# Shaping an antibody Fv against an acyl carrier protein

The starting design was an antibody Fv, a heavy and a light variable domain, that could not be placed reliably on its target, the acyl carrier protein of Cyclobacterium xiamenense. Every structure and binding effect described here was computed rather than measured.

Target: MGLQRQPMESKFIAIIGYVLELEEQTLELSDRFDAFPEWDSMAQLTLMSELKEKFAFAIEASELRSVETLGELYRRIQAETPKY

Starting design: VH: QVQLVQSGAEVAKPGTSVKLSCKASGYLGRNYIMQWVKQRPGQGLEWIGTILNSSNIAGYAQKFQGKATLTADKSSKTVYMHLSSLASEDSAVYYCARRPVRRVGREEYWGQGTSVTVSS VL: DIVMTQSHLSMSTSLGDPVSITCKASQDIKKNLAWYQQKPGQSPRRLIYSASNRAIGVPDRFTGSGAGTDFTFTISSVQAEDLAVYYCQQVYDLPLTFGGGTKLEIK

The two are predicted to dock like this:
């Protein structure tokens, strides 16, 4: 597996690995949240907190639960992050 | 080794408010989730809400919206629950419980409970 | 809200006998279920998480099984100290609802 990640994507994947207690190297943006047994309401609250702290990105729990893949969430964060 | 110590028993009049505390001793990890649970005499456990200590992000059961407010003070390792507009149905034991955000400290810790009695 | 139903309010058993307590969720919660023990006058203690994983320090006579909507908690050989009320709790979606509890009595 080749890893060509931008700094912002690496930061995102590190947060996901922290929340789900998984090694970053096993995670890909195409992964589905619902494929992780660790993806429960507690993980979701933790992720919301980390995204707010690390990306200044706010998301409601209901909206977060509707996101299907890691990449979908990442793209939403990219769209709201000012350039620079 | 970790203990959750809750504030002492409260006796309050209807219509007043109380603020309960839950303080951690020992290491809890960088982030943790604190749950609050109500138990009326002779009744089962009822989930009130939860708060992540690092960000004050909280979720509540609908019946406790406007009744309970959770806040956290990271520097003192204390979580608070404010109960407003007290009524007789608020008479109960209130527990706090901590679940680590990460697998470190796999054990879930519970406070000893705080008795609240609402009487006229 | 996800309703968690424990069909038996109480159960009686003899020392050394097995016992099983059931919990039903009103919708699919996958394996996002915990089992708690509350002994008289004590705070609750989590015994099982993720439906079937024993918490640290929990004796192996306590087991959990199930997924989806139907869950079972089993004590393979009941001991005197197992006198308690047992609760299930779903951790799939807020609010994190409890079952009504099942009181285990020892003959």

Numbering runs sequentially along each chain. Binder residues are marked heavy or light, and all others are the target's. Each design was made from the incumbent, the best so far.

## The light chain and the helix starting at target Ser41

Light Val91→Tyr changed a CDR-L3 residue whose contacts were undefined. The mutation yielded a tighter predicted binder, which became the incumbent. The tyrosine lay against target Asp40, and its backbone hydrogen-bonded to Ser41. A larger, mostly nonpolar side chain may have helped seat the loop at the start of this helix.

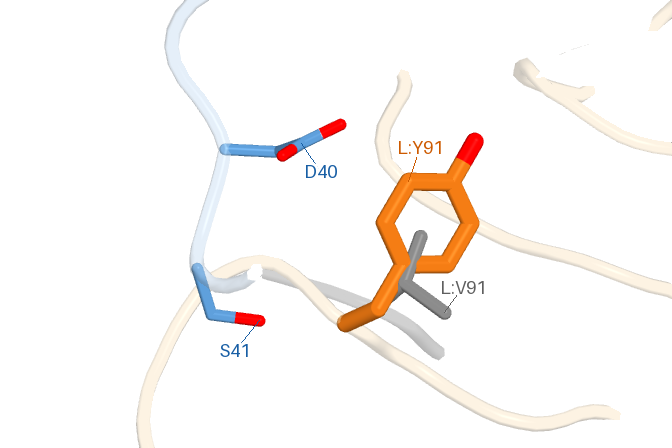
Light Val91→Tyr by target Asp40 and Ser41, with the old side chain gray, the new one orange and target residues blue. Dashes in these pictures mark polar contacts in a single prediction; the discussion ignores those that don't recur across predictions.

Light Tyr92→Pro replaced a residue that grazed target Asp40, Ser41 and Gln44. The modelled association seemed to deteriorate, and the incumbent stood. No dependable pose emerged, perhaps because proline constrained the backbone beside the bonds to Ser41.

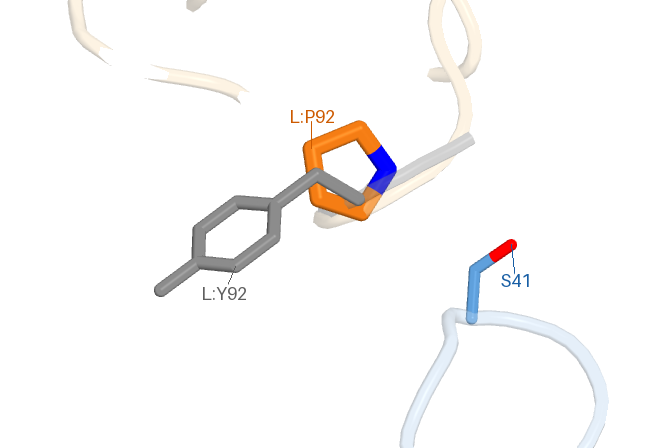
Light Tyr92→Pro beside target Ser41.

The next design combined heavy Leu52→Ile and Ser55→Arg with light Tyr92→Thr and Leu94→Arg. Both heavy residues had met target Ser49, the serine through a hydrogen bond; light Tyr92 had made only glancing contacts, and light Leu94 had rested on Ser41 and Leu45. Under these mutations, predicted binding was far worse, and all were dropped. The pose became uncertain. Two long, charged arginines may have fitted poorly, though neither was tested alone.

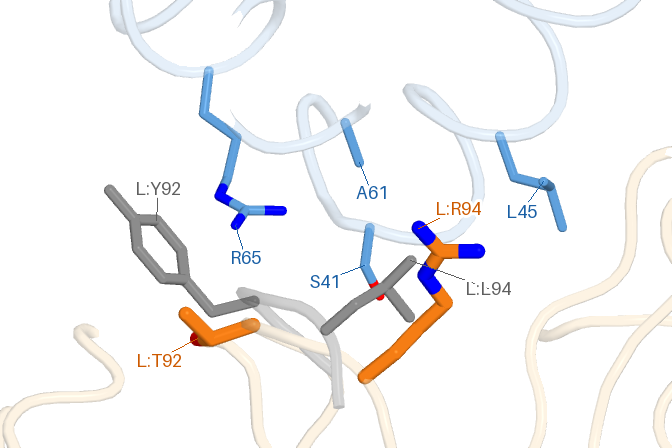
Light Leu94→Arg and Tyr92→Thr with target Ser41, Leu45, Ala61 and Arg65.

Heavy Ser55→Asp and Val104→Gly came with light Tyr91→Leu and Asp93→Pro. Heavy Ser55 had bonded to target Ser49, heavy Val104 had lacked a steady partner, light Tyr91 had held Asp40 and Ser41, and light Asp93 had formed a salt bridge with Arg65. Swapping these in left a binder predicted to be about equally good, so the incumbent stayed. Heavy 55 and light 91 kept their contacts, suggesting that the latter needed no aromatic ring. Gains, including a salt bridge from heavy Arg99 to Asp40, may have offset losses, including the bridge to Arg65.

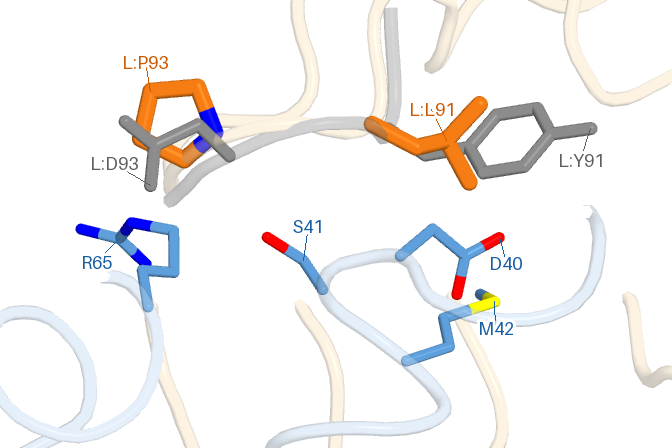
Light Tyr91→Leu and Asp93→Pro with target Asp40, Ser41, Met42 and Arg65.

Light Tyr92→His revisited the loose contact with target Asp40, Ser41 and Gln44. Computed binding went up, and the mutation was kept. The histidine's backbone hydrogen-bonded to Ser41 and Gln44, so the smaller ring probably helped by letting the main chain settle closer.

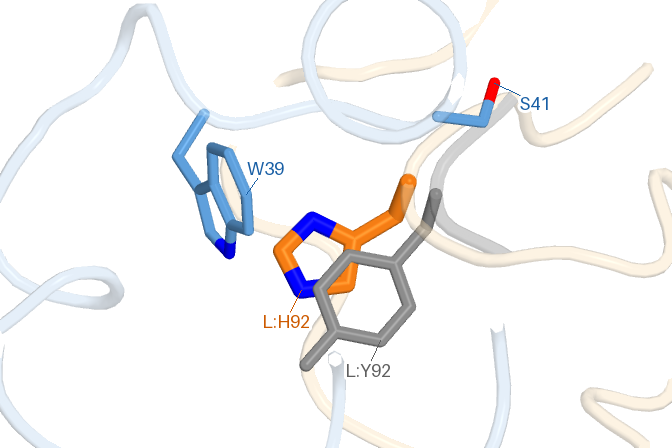
Light Tyr92→His near target Trp39 and Ser41.

Heavy Ala58→Thr and Val104→Arg accompanied light Leu94→Ile and Leu96→Val. Only light Leu94 had been closely engaged, lying against target Ser41, Leu45 and Ala61 with a backbone bond to Arg65. Predicted affinity rose, and all four were carried forward. Light Ile94 kept those contacts except Leu45, which heavy Leu52 and Ile57 now covered, while the other three mutated residues stayed peripheral. Better burial of Leu45 may explain the gain, but no single mutation can be credited.

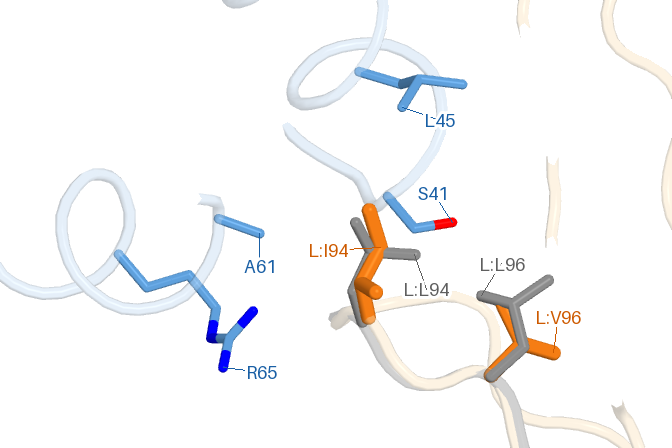
Light Leu94→Ile and Leu96→Val with target Ser41, Leu45, Ala61 and Arg65.

## The target's acidic loops and the patch around Leu45

Light Asn32→Gly removed a CDR-L1 side chain that brushed target Pro37, Trp39 and Asp40. It yielded a looser predicted binder and was discarded. Glycine made no lasting contact, and heavy Ile33, Leu52 and Ile57 came off Leu45, suggesting that even a faint contact had helped orient the Fv.

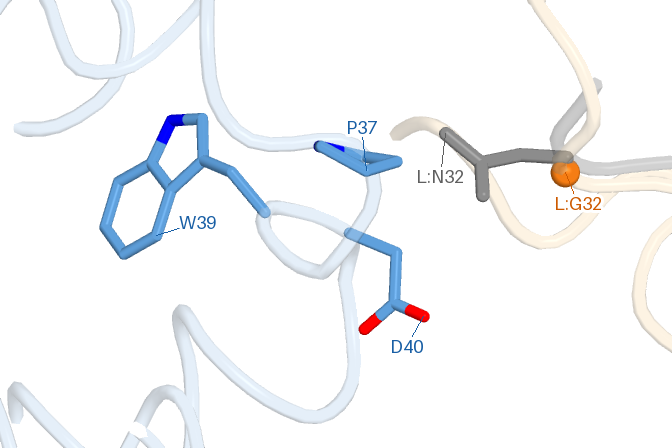
Light Asn32→Gly by target Pro37, Trp39 and Asp40.

Heavy Ser55→Ile, Gly59→Leu, Arg102→Leu and Arg103→Leu came together. The serine had bonded to target Ser49, the glycine had skimmed Leu45, and both arginines had formed salt bridges with Glu21. The modelled association seemed to deteriorate sharply, and the incumbent remained. No reliable pose was found, plausibly because nonpolar side chains could not satisfy a hydroxyl and a carboxylate.

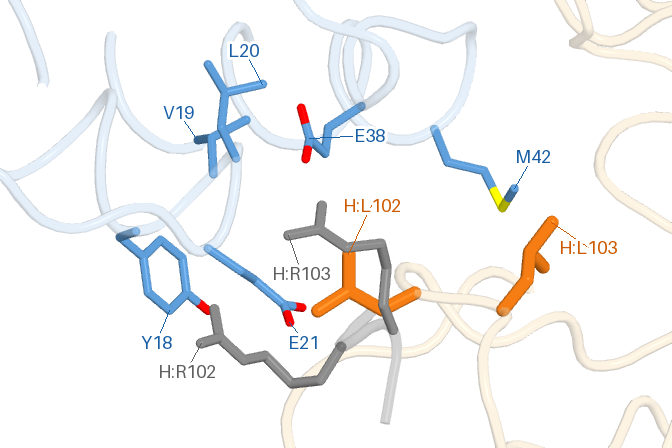
Heavy Arg102→Leu and Arg103→Leu, laid onto the earlier design's pose, near target Tyr18, Glu21 and Glu38.

Heavy Thr58→Ala, a reversion at the edge of target Leu45, was paired with heavy Pro100→Gly, at a position without steady contact. Under this pair, computed binding was worse, and neither was kept. The alanine still grazed Leu45 and the glycine just reached Met42, but heavy Ile33 and Ile57 lost their hold on Leu45. Either mutation could have loosened the supporting loops.

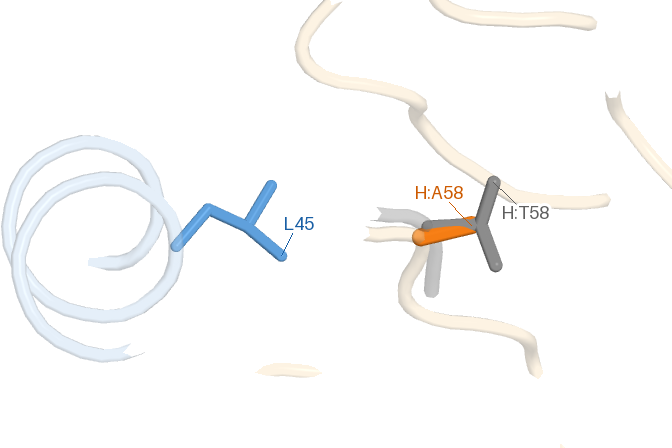
Heavy Thr58→Ala beside target Leu45.

Heavy Arg99→Gln and light Asn32→His changed one residue resting on target Met42 and another skimming Pro37, Trp39 and Asp40. Swapping them in gave a stronger predicted binder and a new incumbent. The glutamine stayed on Met42, while the histidine bonded to the Pro37 backbone and lay against Asp40. Its polar ring may have filled that space better, although the pair was not separated. The gain came even though heavy Arg102 lost its salt bridge to Glu21.

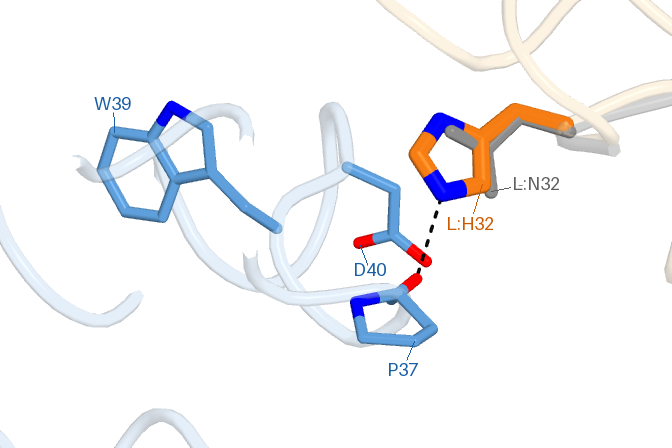
Light Asn32→His by target Pro37, Trp39 and Asp40.

## The heavy-chain loops around target Met42 and Leu45

Heavy Pro100→Val altered a CDR-H3 residue with no regular target partner. Predicted affinity fell steeply, and proline stayed. Valine had no partner either, so contacts do not explain the result. Proline may have held the loop's shape, which would also fit the earlier glycine design.

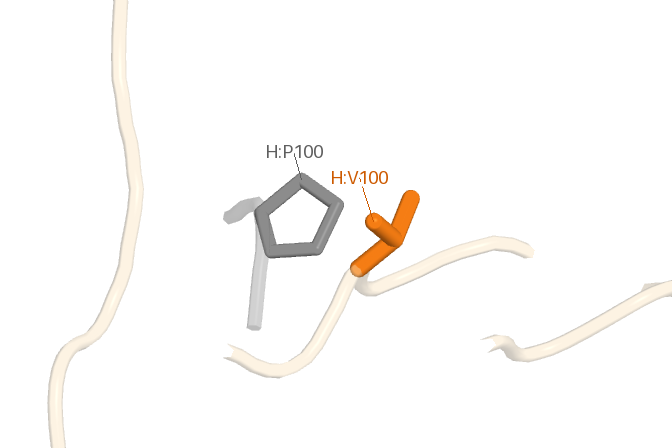
Heavy Pro100→Val, with no target residue close enough to draw.

Heavy Thr58→Met replaced a residue on the fringe of target Leu45 and Met48. Computed binding went down, and threonine was retained. Methionine found no steady contact, heavy Ile33 and Ile57 left Leu45, and light Asp93 lost its bridge to Arg65. The alanine design had shown the same losses at Leu45, so threonine probably braced its neighbours.

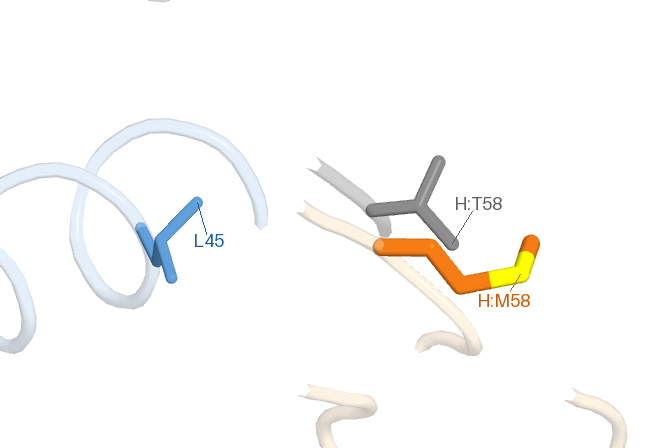
Heavy Thr58→Met beside target Leu45.

Heavy Ile33→Lys changed a CDR-H1 residue nestled against target Met42 and Leu45. It yielded a far looser predicted binder and was rejected. Lysine kept Met42 and bonded to Thr46, but neither it nor heavy Ile57 covered Leu45. The hydrogen bond apparently could not repay the cost of putting a charge on a hydrophobic patch.

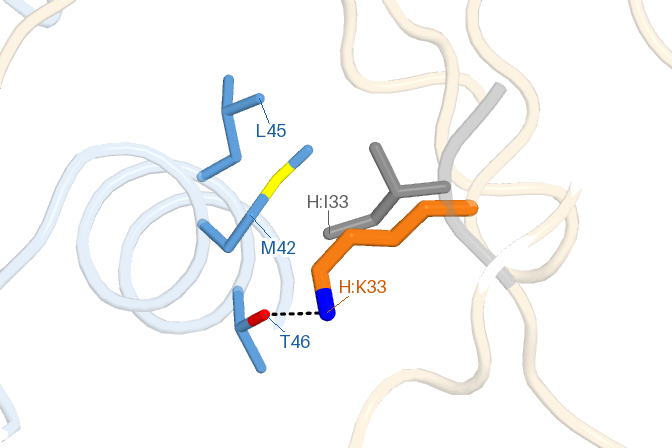
Heavy Ile33→Lys with target Met42, Leu45 and Thr46.

## The rim of the interface

Light Lys30→His exchanged a residue lying against target Asp34. The modelled association seemed to hold, and the incumbent kept its lysine. Histidine preserved the contact and added a hydrogen bond to Asp34, perhaps an even trade for lysine's positive charge.

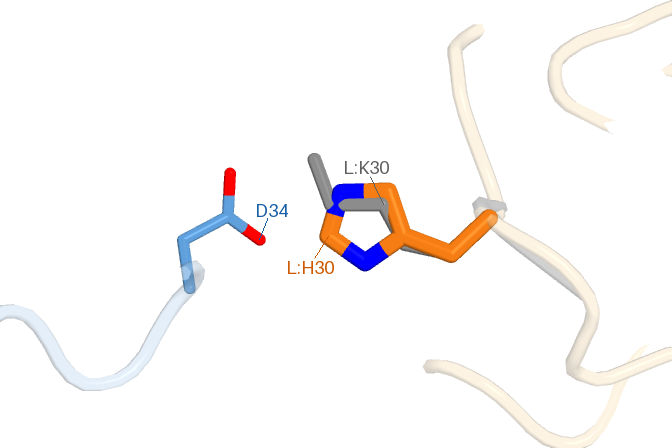
Light Lys30→His beside target Asp34.

Heavy Arg102→Asn shortened a residue that lay along target Tyr18 and Glu21 and bonded to the Tyr18 backbone. Under this mutation, predicted binding was worse, so arginine stayed. Asparagine only brushed Glu21, probably lacking the reach and charge that suited this acidic edge.

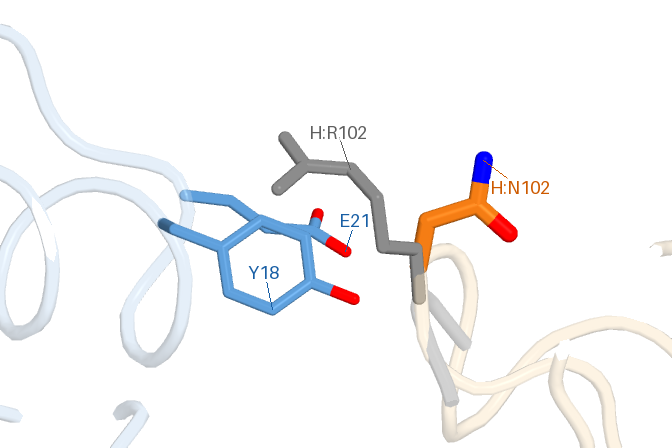
Heavy Arg102→Asn near target Tyr18 and Glu21.

Heavy Val101→Ile enlarged a residue resting on target Thr46. The swap left a binder expected to be about as good, and it was not adopted. Isoleucine grazed Glu21 and Met42, heavy Arg102 let go of Tyr18, and light Lys30 gained a bond to the Asp34 backbone. These shifts may have cancelled out.

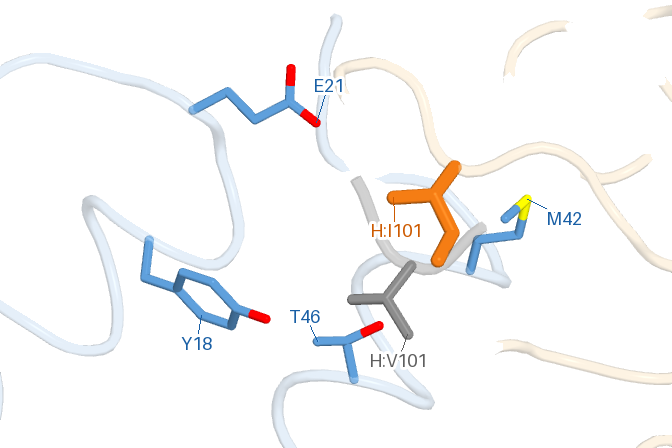
Heavy Val101→Ile with target Tyr18, Glu21, Met42 and Thr46.

Light Lys30→Arg, His32→Trp, Tyr91→Gln and His92→Thr replaced residues that together met target Asp34, Pro37, Asp40, Ser41 and Gln44. Computed binding went far down, and the incumbent stood. The Fv could no longer be placed with confidence. Tryptophan may have crowded the site, or CDR-L3 may have slipped from Ser41; the causes could not be separated.

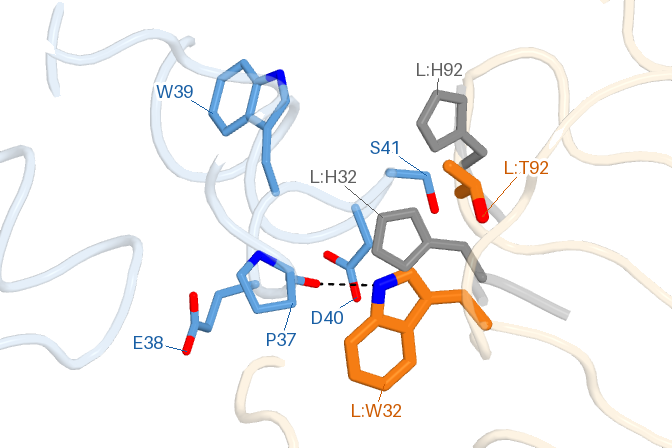
Light His32→Trp and His92→Thr by target Pro37 through Ser41.

Heavy Ile57→Thr, Val101→Ile and Arg103→Lys were combined with light Asp93→Asn. Heavy Ile57 had spanned target Leu45, Met48, Ser49 and Lys52; the valine had met Thr46, the arginine's backbone had bonded to Glu21, and the aspartate had paired with Arg65. Predicted affinity rose, and all four were kept. Threonine gave up only Lys52, isoleucine made faint contacts, and asparagine stayed against Arg65 without the salt bridge. Lysine kept the backbone bond, lay against Glu21 and formed a salt bridge with Glu38. That bridge may have helped, but only the isoleucine had been tried alone, with little effect.

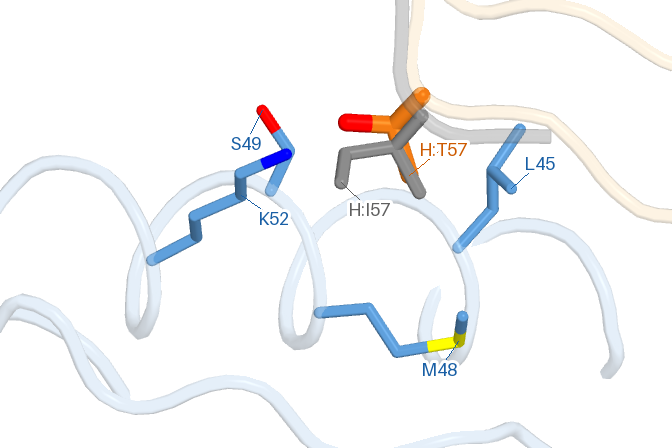
Heavy Ile57→Thr with target Leu45, Met48, Ser49 and Lys52.

## The whole interface

This last design was the best overall, predicted to bind far better than the start. It carried heavy Ile57→Thr, Ala58→Thr, Arg99→Gln, Val101→Ile, Arg103→Lys and Val104→Arg, with light Asn32→His, Val91→Tyr, Tyr92→His, Asp93→Asn, Leu94→Ile and Leu96→Val.

Final design: VH: QVQLVQSGAEVAKPGTSVKLSCKASGYLGRNYIMQWVKQRPGQGLEWIGTILNSSNTTGYAQKFQGKATLTADKSSKTVYMHLSSLASEDSAVYYCARQPIRKRGREEYWGQGTSVTVSS VL: DIVMTQSHLSMSTSLGDPVSITCKASQDIKKHLAWYQQKPGQSPRRLIYSASNRAIGVPDRFTGSGAGTDFTFTISSVQAEDLAVYYCQQYHNIPVTFGGGTKLEIK

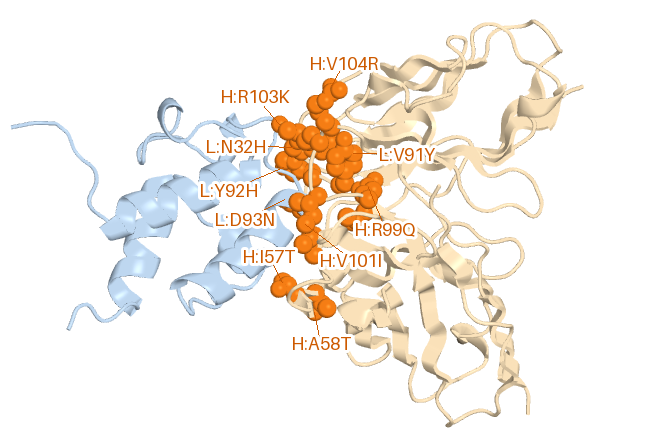
The final complex, with the target pale blue, the binder pale orange and side chains that differ from the start as orange spheres.

On the light chain, the predictions favored backbone hydrogen bonds to target Ser41 and Gln44, supported by a sizeable, largely nonpolar residue at light 91 and histidine at light 92. Histidine at light 32 suited Pro37 and Asp40, and an aliphatic residue at light 94 suited Leu45 and Ala61.

On the heavy chain, they favored uncharged cover for target Met42 and Leu45, supplied by heavy Ile33, Thr50, Leu52, Thr57 and Gln99. A small hydrogen-bonding residue at heavy 55 matched Ser49, and long, basic side chains at heavy 102 and 103 matched Glu21 and Glu38.

The predictions disfavored lysine at heavy 33, proline at light 92, glycine at light 32, and trading the basic residues facing Glu21 for shorter, neutral ones. They also favored keeping heavy Thr58 and Pro100, which mattered despite making little or no contact with the target.